The starting design is a 67-residue helical minibinder that sets its first and third helices against a bacterial HIT domain-containing protein. All structures and binding effects described here are computed, not measured in a laboratory.

Target sequence: MTDCVFCRIIATELPADVVAEDDEFLAFRDVQPRAKTHVLIVPKLHVDNLDGWLASGGSSDRMLTFVTTIAAQEGVSGRYRLITNVGEDAGQTVPHLHWHVLAGPRLPGF

Starting design: GPAANMTVSELAQLFRRIVQEGKKSGRRAEAAAAIRRDYEEYMRRVSDPEQRERARRLIEAYVRLLQ

Folding the sequences together gives this model.
Amino acid sequence: MTDCVFCRIIATELPADVVAEDDEFLAFRDVQPRAKTHVLIVPKLHVDNLDGWLASGGSSDRMLTFVTTIAAQEGVSGRYRLITNVGEDAGQTVPHLHWHVLAGPRLPGF
Amino acid sequence: GPAANMTVSELAQLFRRIVQEGKKSGRRAEAAAAIRRDYEEYMRRVSDPEQRERARRLIEAYVRLLQ
Repeated sequence: MTDCVFCRIIATELPADVVAEDDEFLAFRDVQPRAKTHVLIVPKLHVDNLDGWLASGGSSDRMLTFVTTIAAQEGVSGRYRLITNVGEDAGQTVPHLHWHVLAGPRLPGF
Repeated sequence: GPAANMTVSELAQLFRRIVQEGKKSGRRAEAAAAIRRDYEEYMRRVSDPEQRERARRLIEAYVRLLQ
């Protein structure tokens, strides 16, 4: 908890370019963007990944609704990539569930 | 006022700004009082139980950050 960079951002202990939030979620810009739009979306509840979120009983409908709200706010409805990496082998470097909202023009292929 | 018409998301952003300023200025008690006043105004006008529960979670979280 105290070692988690996202928990510290949530608690206003570290700065971030926060673009939106509600009672459950926070959206902020990635400091090393990989696309023209690169927003990170995190639950304020610390869970390690998507499996942890489901085990906590959290509402995935509210989480994904928040995602689509951010996409609309960023002007990228209908033209964004949504990614969450589960585990180190998949590229997860911060063990706090986060979604990447990425939008181009012209995002790279898989 | 304008706070009376805020959504939960707008209230959350307001509380974050008040907490950040309160920590920066050292005027934490004033910041907590401002958050409580905005919360009370919201709760006087909003009757939806889900929205009221969300607002209660917000104030609990943000006041704790000023402790």

Along helix 1, S9 and A12 sit by the target's E21, R16 reaches from that glutamate to the target backbone at I9 and I10, and Q20 and K23 meet target T12. From helix 3, R54, R57 and L58 face the acidic target loop containing D22 and D23, while Y62 meets target E21 and L65 rests on target A11. Each design is compared with the parent, the best design so far.

## Design 1: R16E and A61E

With R16E and A61E together, predicted binding is much weaker, and no reliable placement emerges. In the parent, R16 hydrogen-bonds to the backbone of target I9 and I10, forms a salt bridge with target E21 and lies against target T12, V18 and L26. Glutamate cannot donate those hydrogen bonds and would repel E21. A61 has no lasting contact, but its change may also contribute.

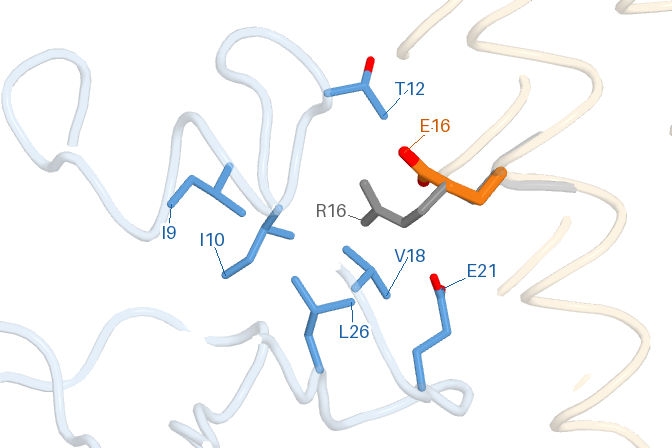
R16E laid onto the parent's pose near target I9, I10 and E21, with the old side chain gray, the new one orange and target residues blue. In every panel, a dashed line is a polar contact in that particular model; the text goes by what most predictions agree on, which may be fewer bonds.

## Design 2: R54N

R54N, in helix 3, makes predicted affinity much lower. The arginine forms salt bridges with both target D22 and D23. Asparagine is shorter and neutral, so losing those charge pairs probably explains why the binder has no clear position.

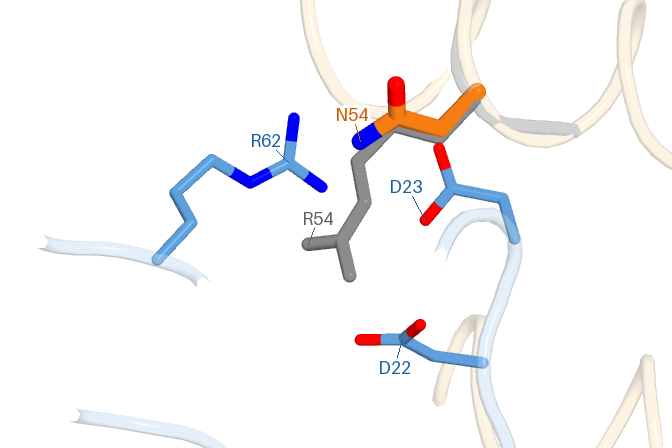
R54N on the parent's pose, with target D22, D23 and R62.

## Design 3: V8P

The V8P design is expected to be a much weaker binder, and its placement is uncertain. V8 only grazes target D22 and D23, so lost contact explains little. Proline lacks a backbone NH and may distort helix 1 just ahead of S9 and A12.

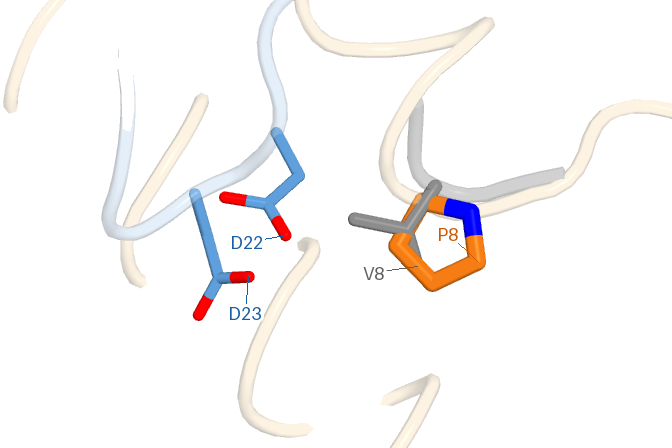
V8P on the parent's pose, beside target D22 and D23.

## Design 4: A3G and V8I

With A3G and V8I, predicted affinity is higher. Isoleucine adds one carbon to valine and now rests against target D22, turning a glancing touch into packing. Loop position 3 has no lasting target contact either way. V8I is therefore the likelier cause, though neither change is tested alone. This design becomes the parent, carrying both forward.

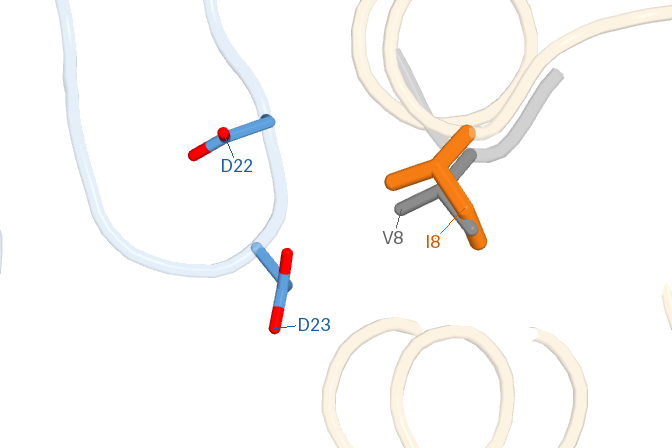
V8I beside target D22 and D23.

## Design 5: R54Y

Predicted binding is much weaker with R54Y, and the complex is poorly defined. Tyrosine offers bulk and a hydroxyl but cannot reproduce the salt bridges to target D22 and D23. Together with R54N, this suggests that positive charge matters here.

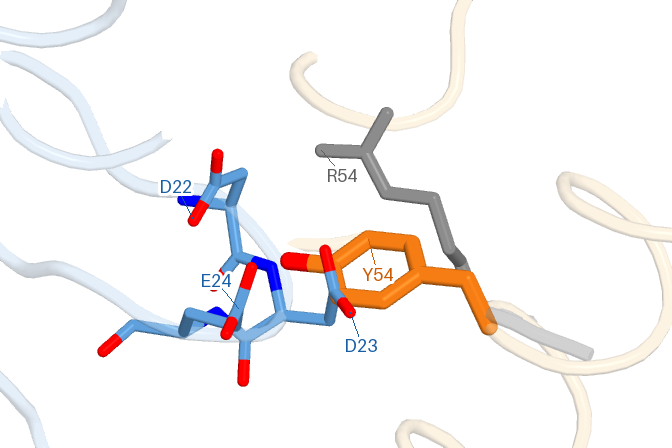
R54Y on the parent's pose, near target D22, D23 and E24.

## Design 6: A12K and L58R

Combining A12K and L58R gives much lower predicted affinity, with no dependable pose. Adding positive charge near acidic residues sounds attractive, but A12 already fits against target E21 and D22, and L58 against target D23. Longer side chains may crowd these contacts, and either change could be responsible.

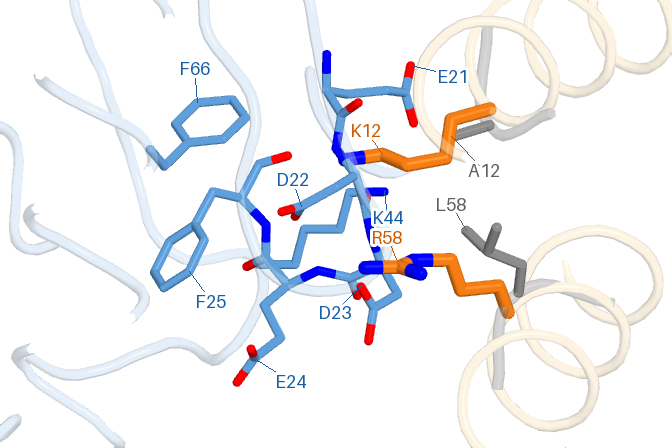
A12K and L58R on the parent's pose, around target E21, D22 and D23.

## Design 7: R54N

R54N, now made in the parent carrying G3 and I8, is again expected to be a much weaker binder. Its placement remains unresolved, so the added packing at position 8 apparently cannot make up for the salt bridges to target D22 and D23.

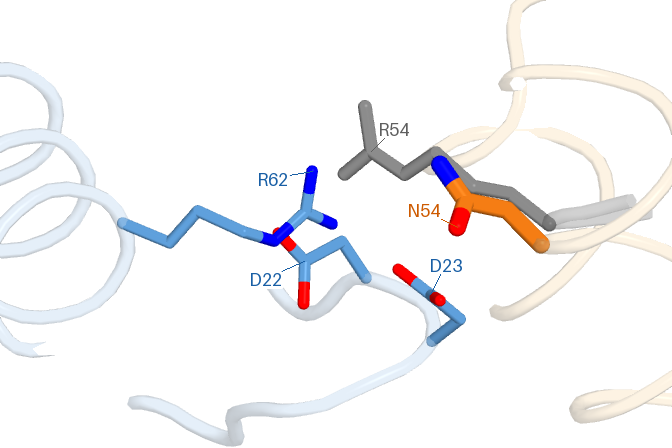
R54N with target D22, D23 and R62.

## Design 8: S9Y and Y62K

S9Y with Y62K makes predicted binding much weaker and leaves the pose in doubt. Both original residues hydrogen-bond to target E21, with S9 meeting its backbone. Tyrosine may be too large for the serine's place, and flexible lysine may not stand in for the ring at 62. The two effects cannot be separated.

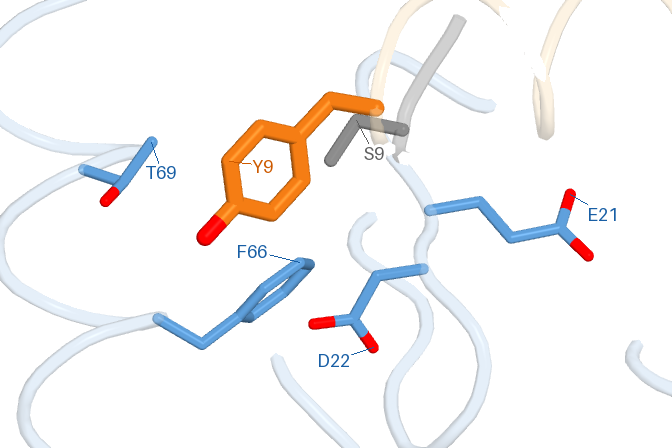
S9Y with target E21, D22, F66 and T69.

## Design 9: I8N

Predicted affinity is much lower after I8N, and the binder finds no convincing position. I8 lies against target D22, but a polar replacement does not suit the site. A branched, nonpolar side chain probably packs better, and asparagine is also a poor helix former.

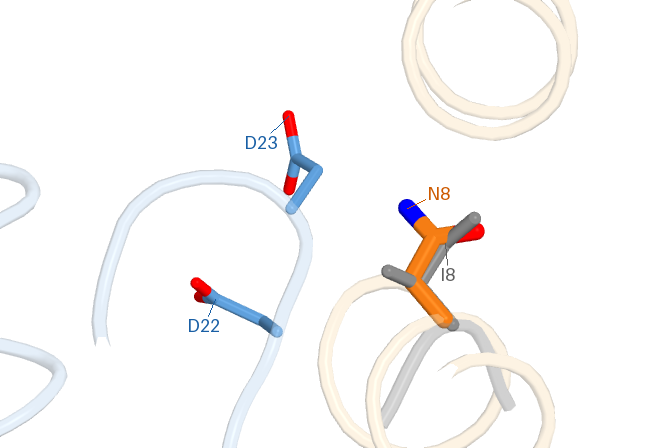
I8N on the parent's pose, beside target D22 and D23.

## Design 10: L58V and Y62F

The design with L58V and Y62F is expected to be a much weaker binder, with no trustworthy pose. Valine shortens the side chain lying on target D23, and phenylalanine removes the hydroxyl that bonds to target E21. Both changes look conservative, yet one or both may remove something the interface needs.

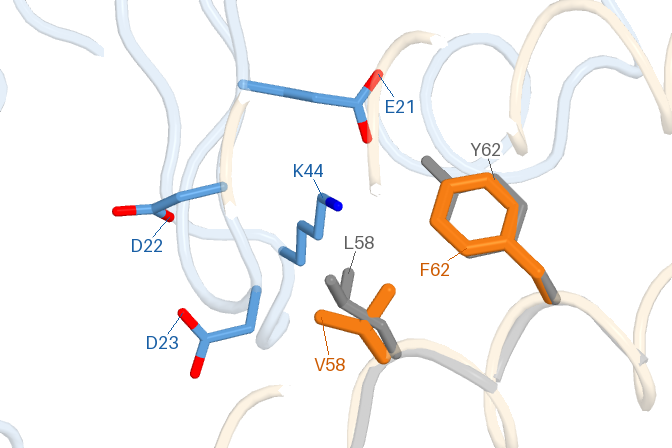
Y62F and L58V on the parent's pose, near target E21, D22 and D23.

## Design 11: R16Y

R16Y alone gives much weaker predicted binding and no settled arrangement. A ring might still cover target V18 and L26, but one hydroxyl is unlikely to replace arginine's bonds to the backbone of target I9 and I10 and its salt bridge with E21. This design isolates the importance of position 16.

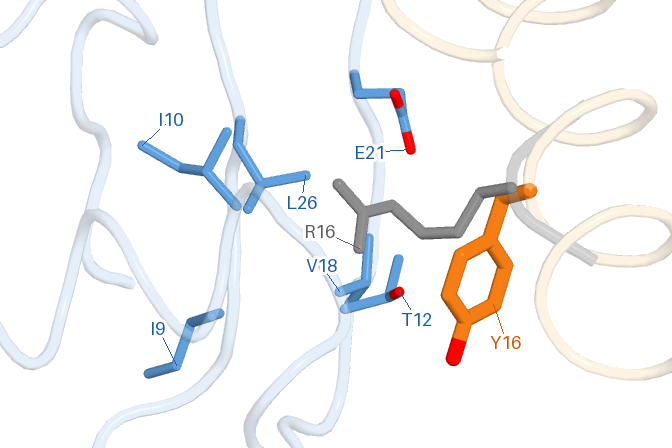
R16Y on the parent's pose, among target I9, I10, T12, V18, E21 and L26.

## Design 12: K23Y and R57Q

With K23Y and R57Q, predicted affinity is much lower and the placement is unreliable. K23 hydrogen-bonds to target T12 and the backbone of target A11, which a rigid tyrosine may be unable to do. Neutral glutamine gives up R57's salt bridge with target D23. Either loss could account for the result.

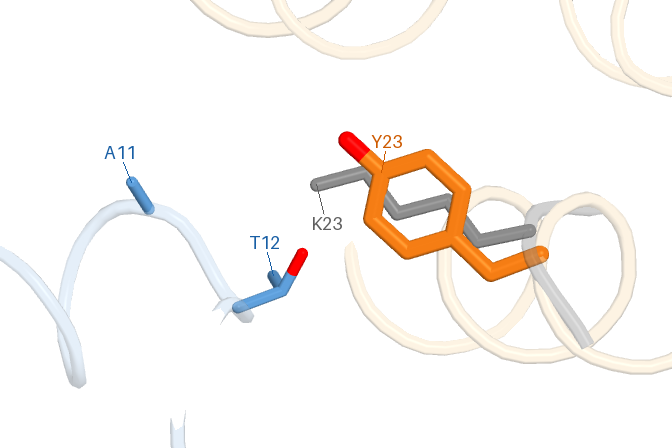
K23Y on the parent's pose, by target A11 and T12.

## Design 13: K23E

K23E is expected to be a much weaker binder and has no well-defined pose. Lysine's amino group can donate hydrogen bonds to both target T12 and the backbone carbonyl of A11, whereas glutamate's carboxylate only accepts them. The position seems to need a flexible, positively charged donor.

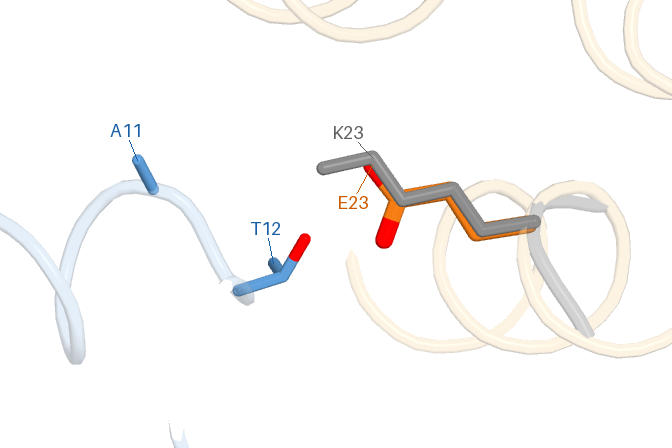
K23E on the parent's pose, by target A11 and T12.

## Design 14: Q13R

Predicted binding is weaker with Q13R, in helix 1. In the parent, Q13 hydrogen-bonds to the backbone of target V19. The arginine instead lies against target T12, and the binder adopts a different pose, which apparently does not compensate for the original fit.

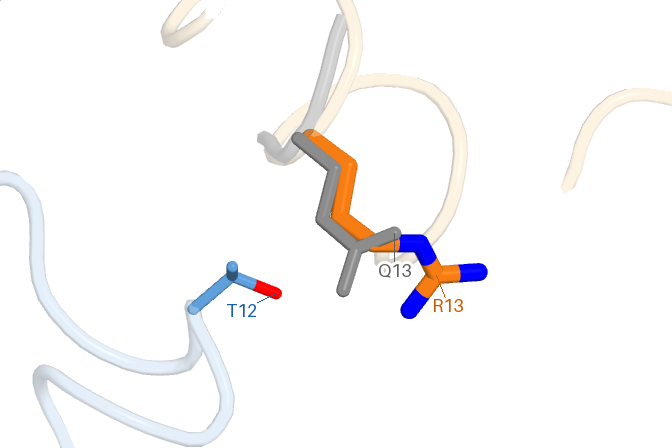
Q13R near target T12, with the parent laid onto the new pose.

## Design 15: R16H and R54Y

R16H and R54Y together give much lower predicted affinity, and the binder cannot be placed with any certainty. Short, mostly neutral histidine is unlikely to span target I9, I10 and E21, while tyrosine forfeits the charge pairs with target D22 and D23. R54Y alone already has this outcome, so the histidine's own effect is unknown.

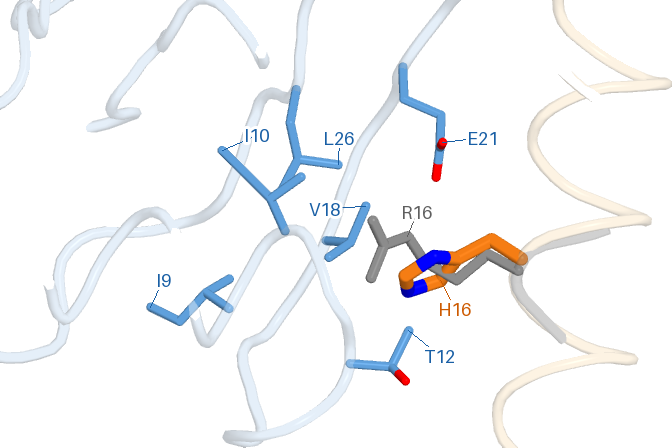
R16H on the parent's pose, among target I9, I10, T12, V18, E21 and L26.

## Design 16: L65I

With L65I, in helix 3, predicted binding is stronger. Both side chains rest on target A11, but isoleucine branches closer to the backbone. Elsewhere, Y62 gains packing against target E21 while R16 loses it. A small adjustment in fit is plausible, though the contacts do not clearly explain the gain. This design becomes the parent.

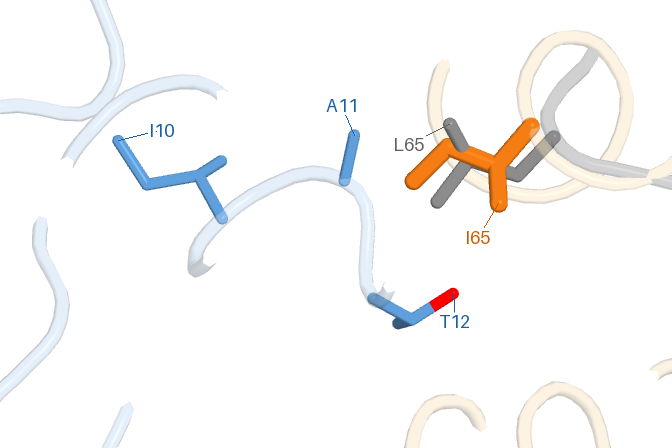
L65I beside target I10, A11 and T12.

## Design 17: I8L and D38W

Pairing I8L with D38W makes predicted affinity much lower. The pose shifts, and L8 lies on target D23 where I8 lay on D22. Position 38, in helix 2, has no lasting target contact before or after. Binder A12 gains target D23 but loses E21, and R16 loses its bond to target I10 and its packing on V18.

New salt bridges join binder K23 to target E13 and binder E50 to target R62, but apparently do not offset these losses. Leucine's different branching may drive the shift, although the tryptophan could also disturb the fold.

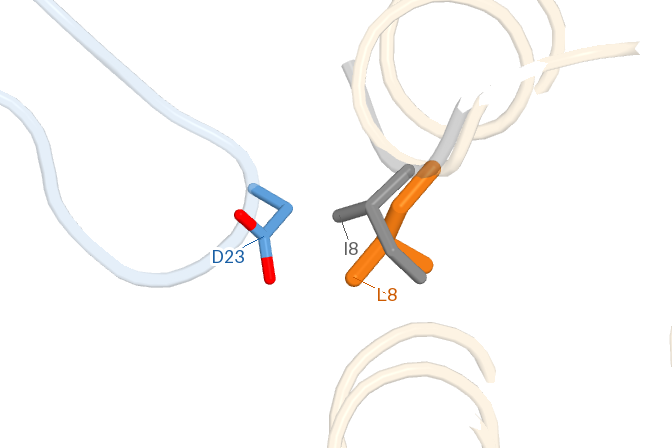
I8L near target D23, with the parent laid onto the new pose.

## What the target wants

The best overall is design 16, carrying A3G, V8I and L65I. Its interface is modelled with confidence, and its predicted affinity is much higher than that of the starting design.

Final design: GPGANMTISELAQLFRRIVQEGKKSGRRAEAAAAIRRDYEEYMRRVSDPEQRERARRLIEAYVRILQ

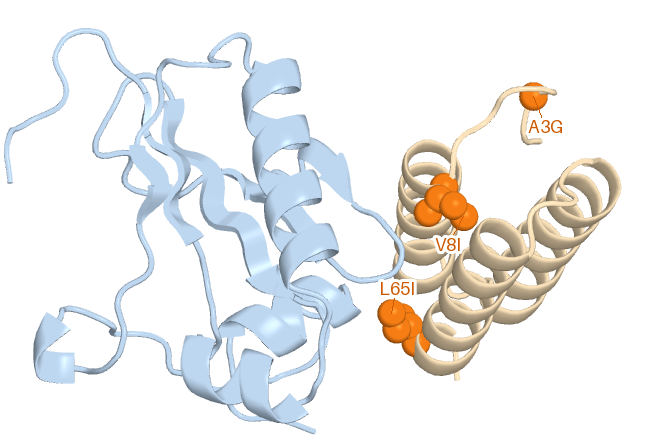
The final complex, with the target pale blue, the binder pale orange and side chains that differ from the start as orange spheres.

The predictions favor long, positively charged side chains at three binder positions: R16 for the target backbone at I9 and I10, K23 for target A11 and T12, and R54 for target D22 and D23. For packing, they favor isoleucine at 65 against target A11 and probably at 8 against target D22. Glutamine is preferred to arginine at 13.

The evidence for keeping small S9 and A12, charged R57, nonpolar L58 and hydroxyl-bearing Y62 is less direct, because each is changed only as part of a pair. Q20 contacts target T12 but is untested.

The predictions argue against neutralizing or reversing the charges at 16, 23 and 54, and against proline or asparagine at 8. They also caution against adding long basic side chains where the binder already fits closely to the target's acidic loop.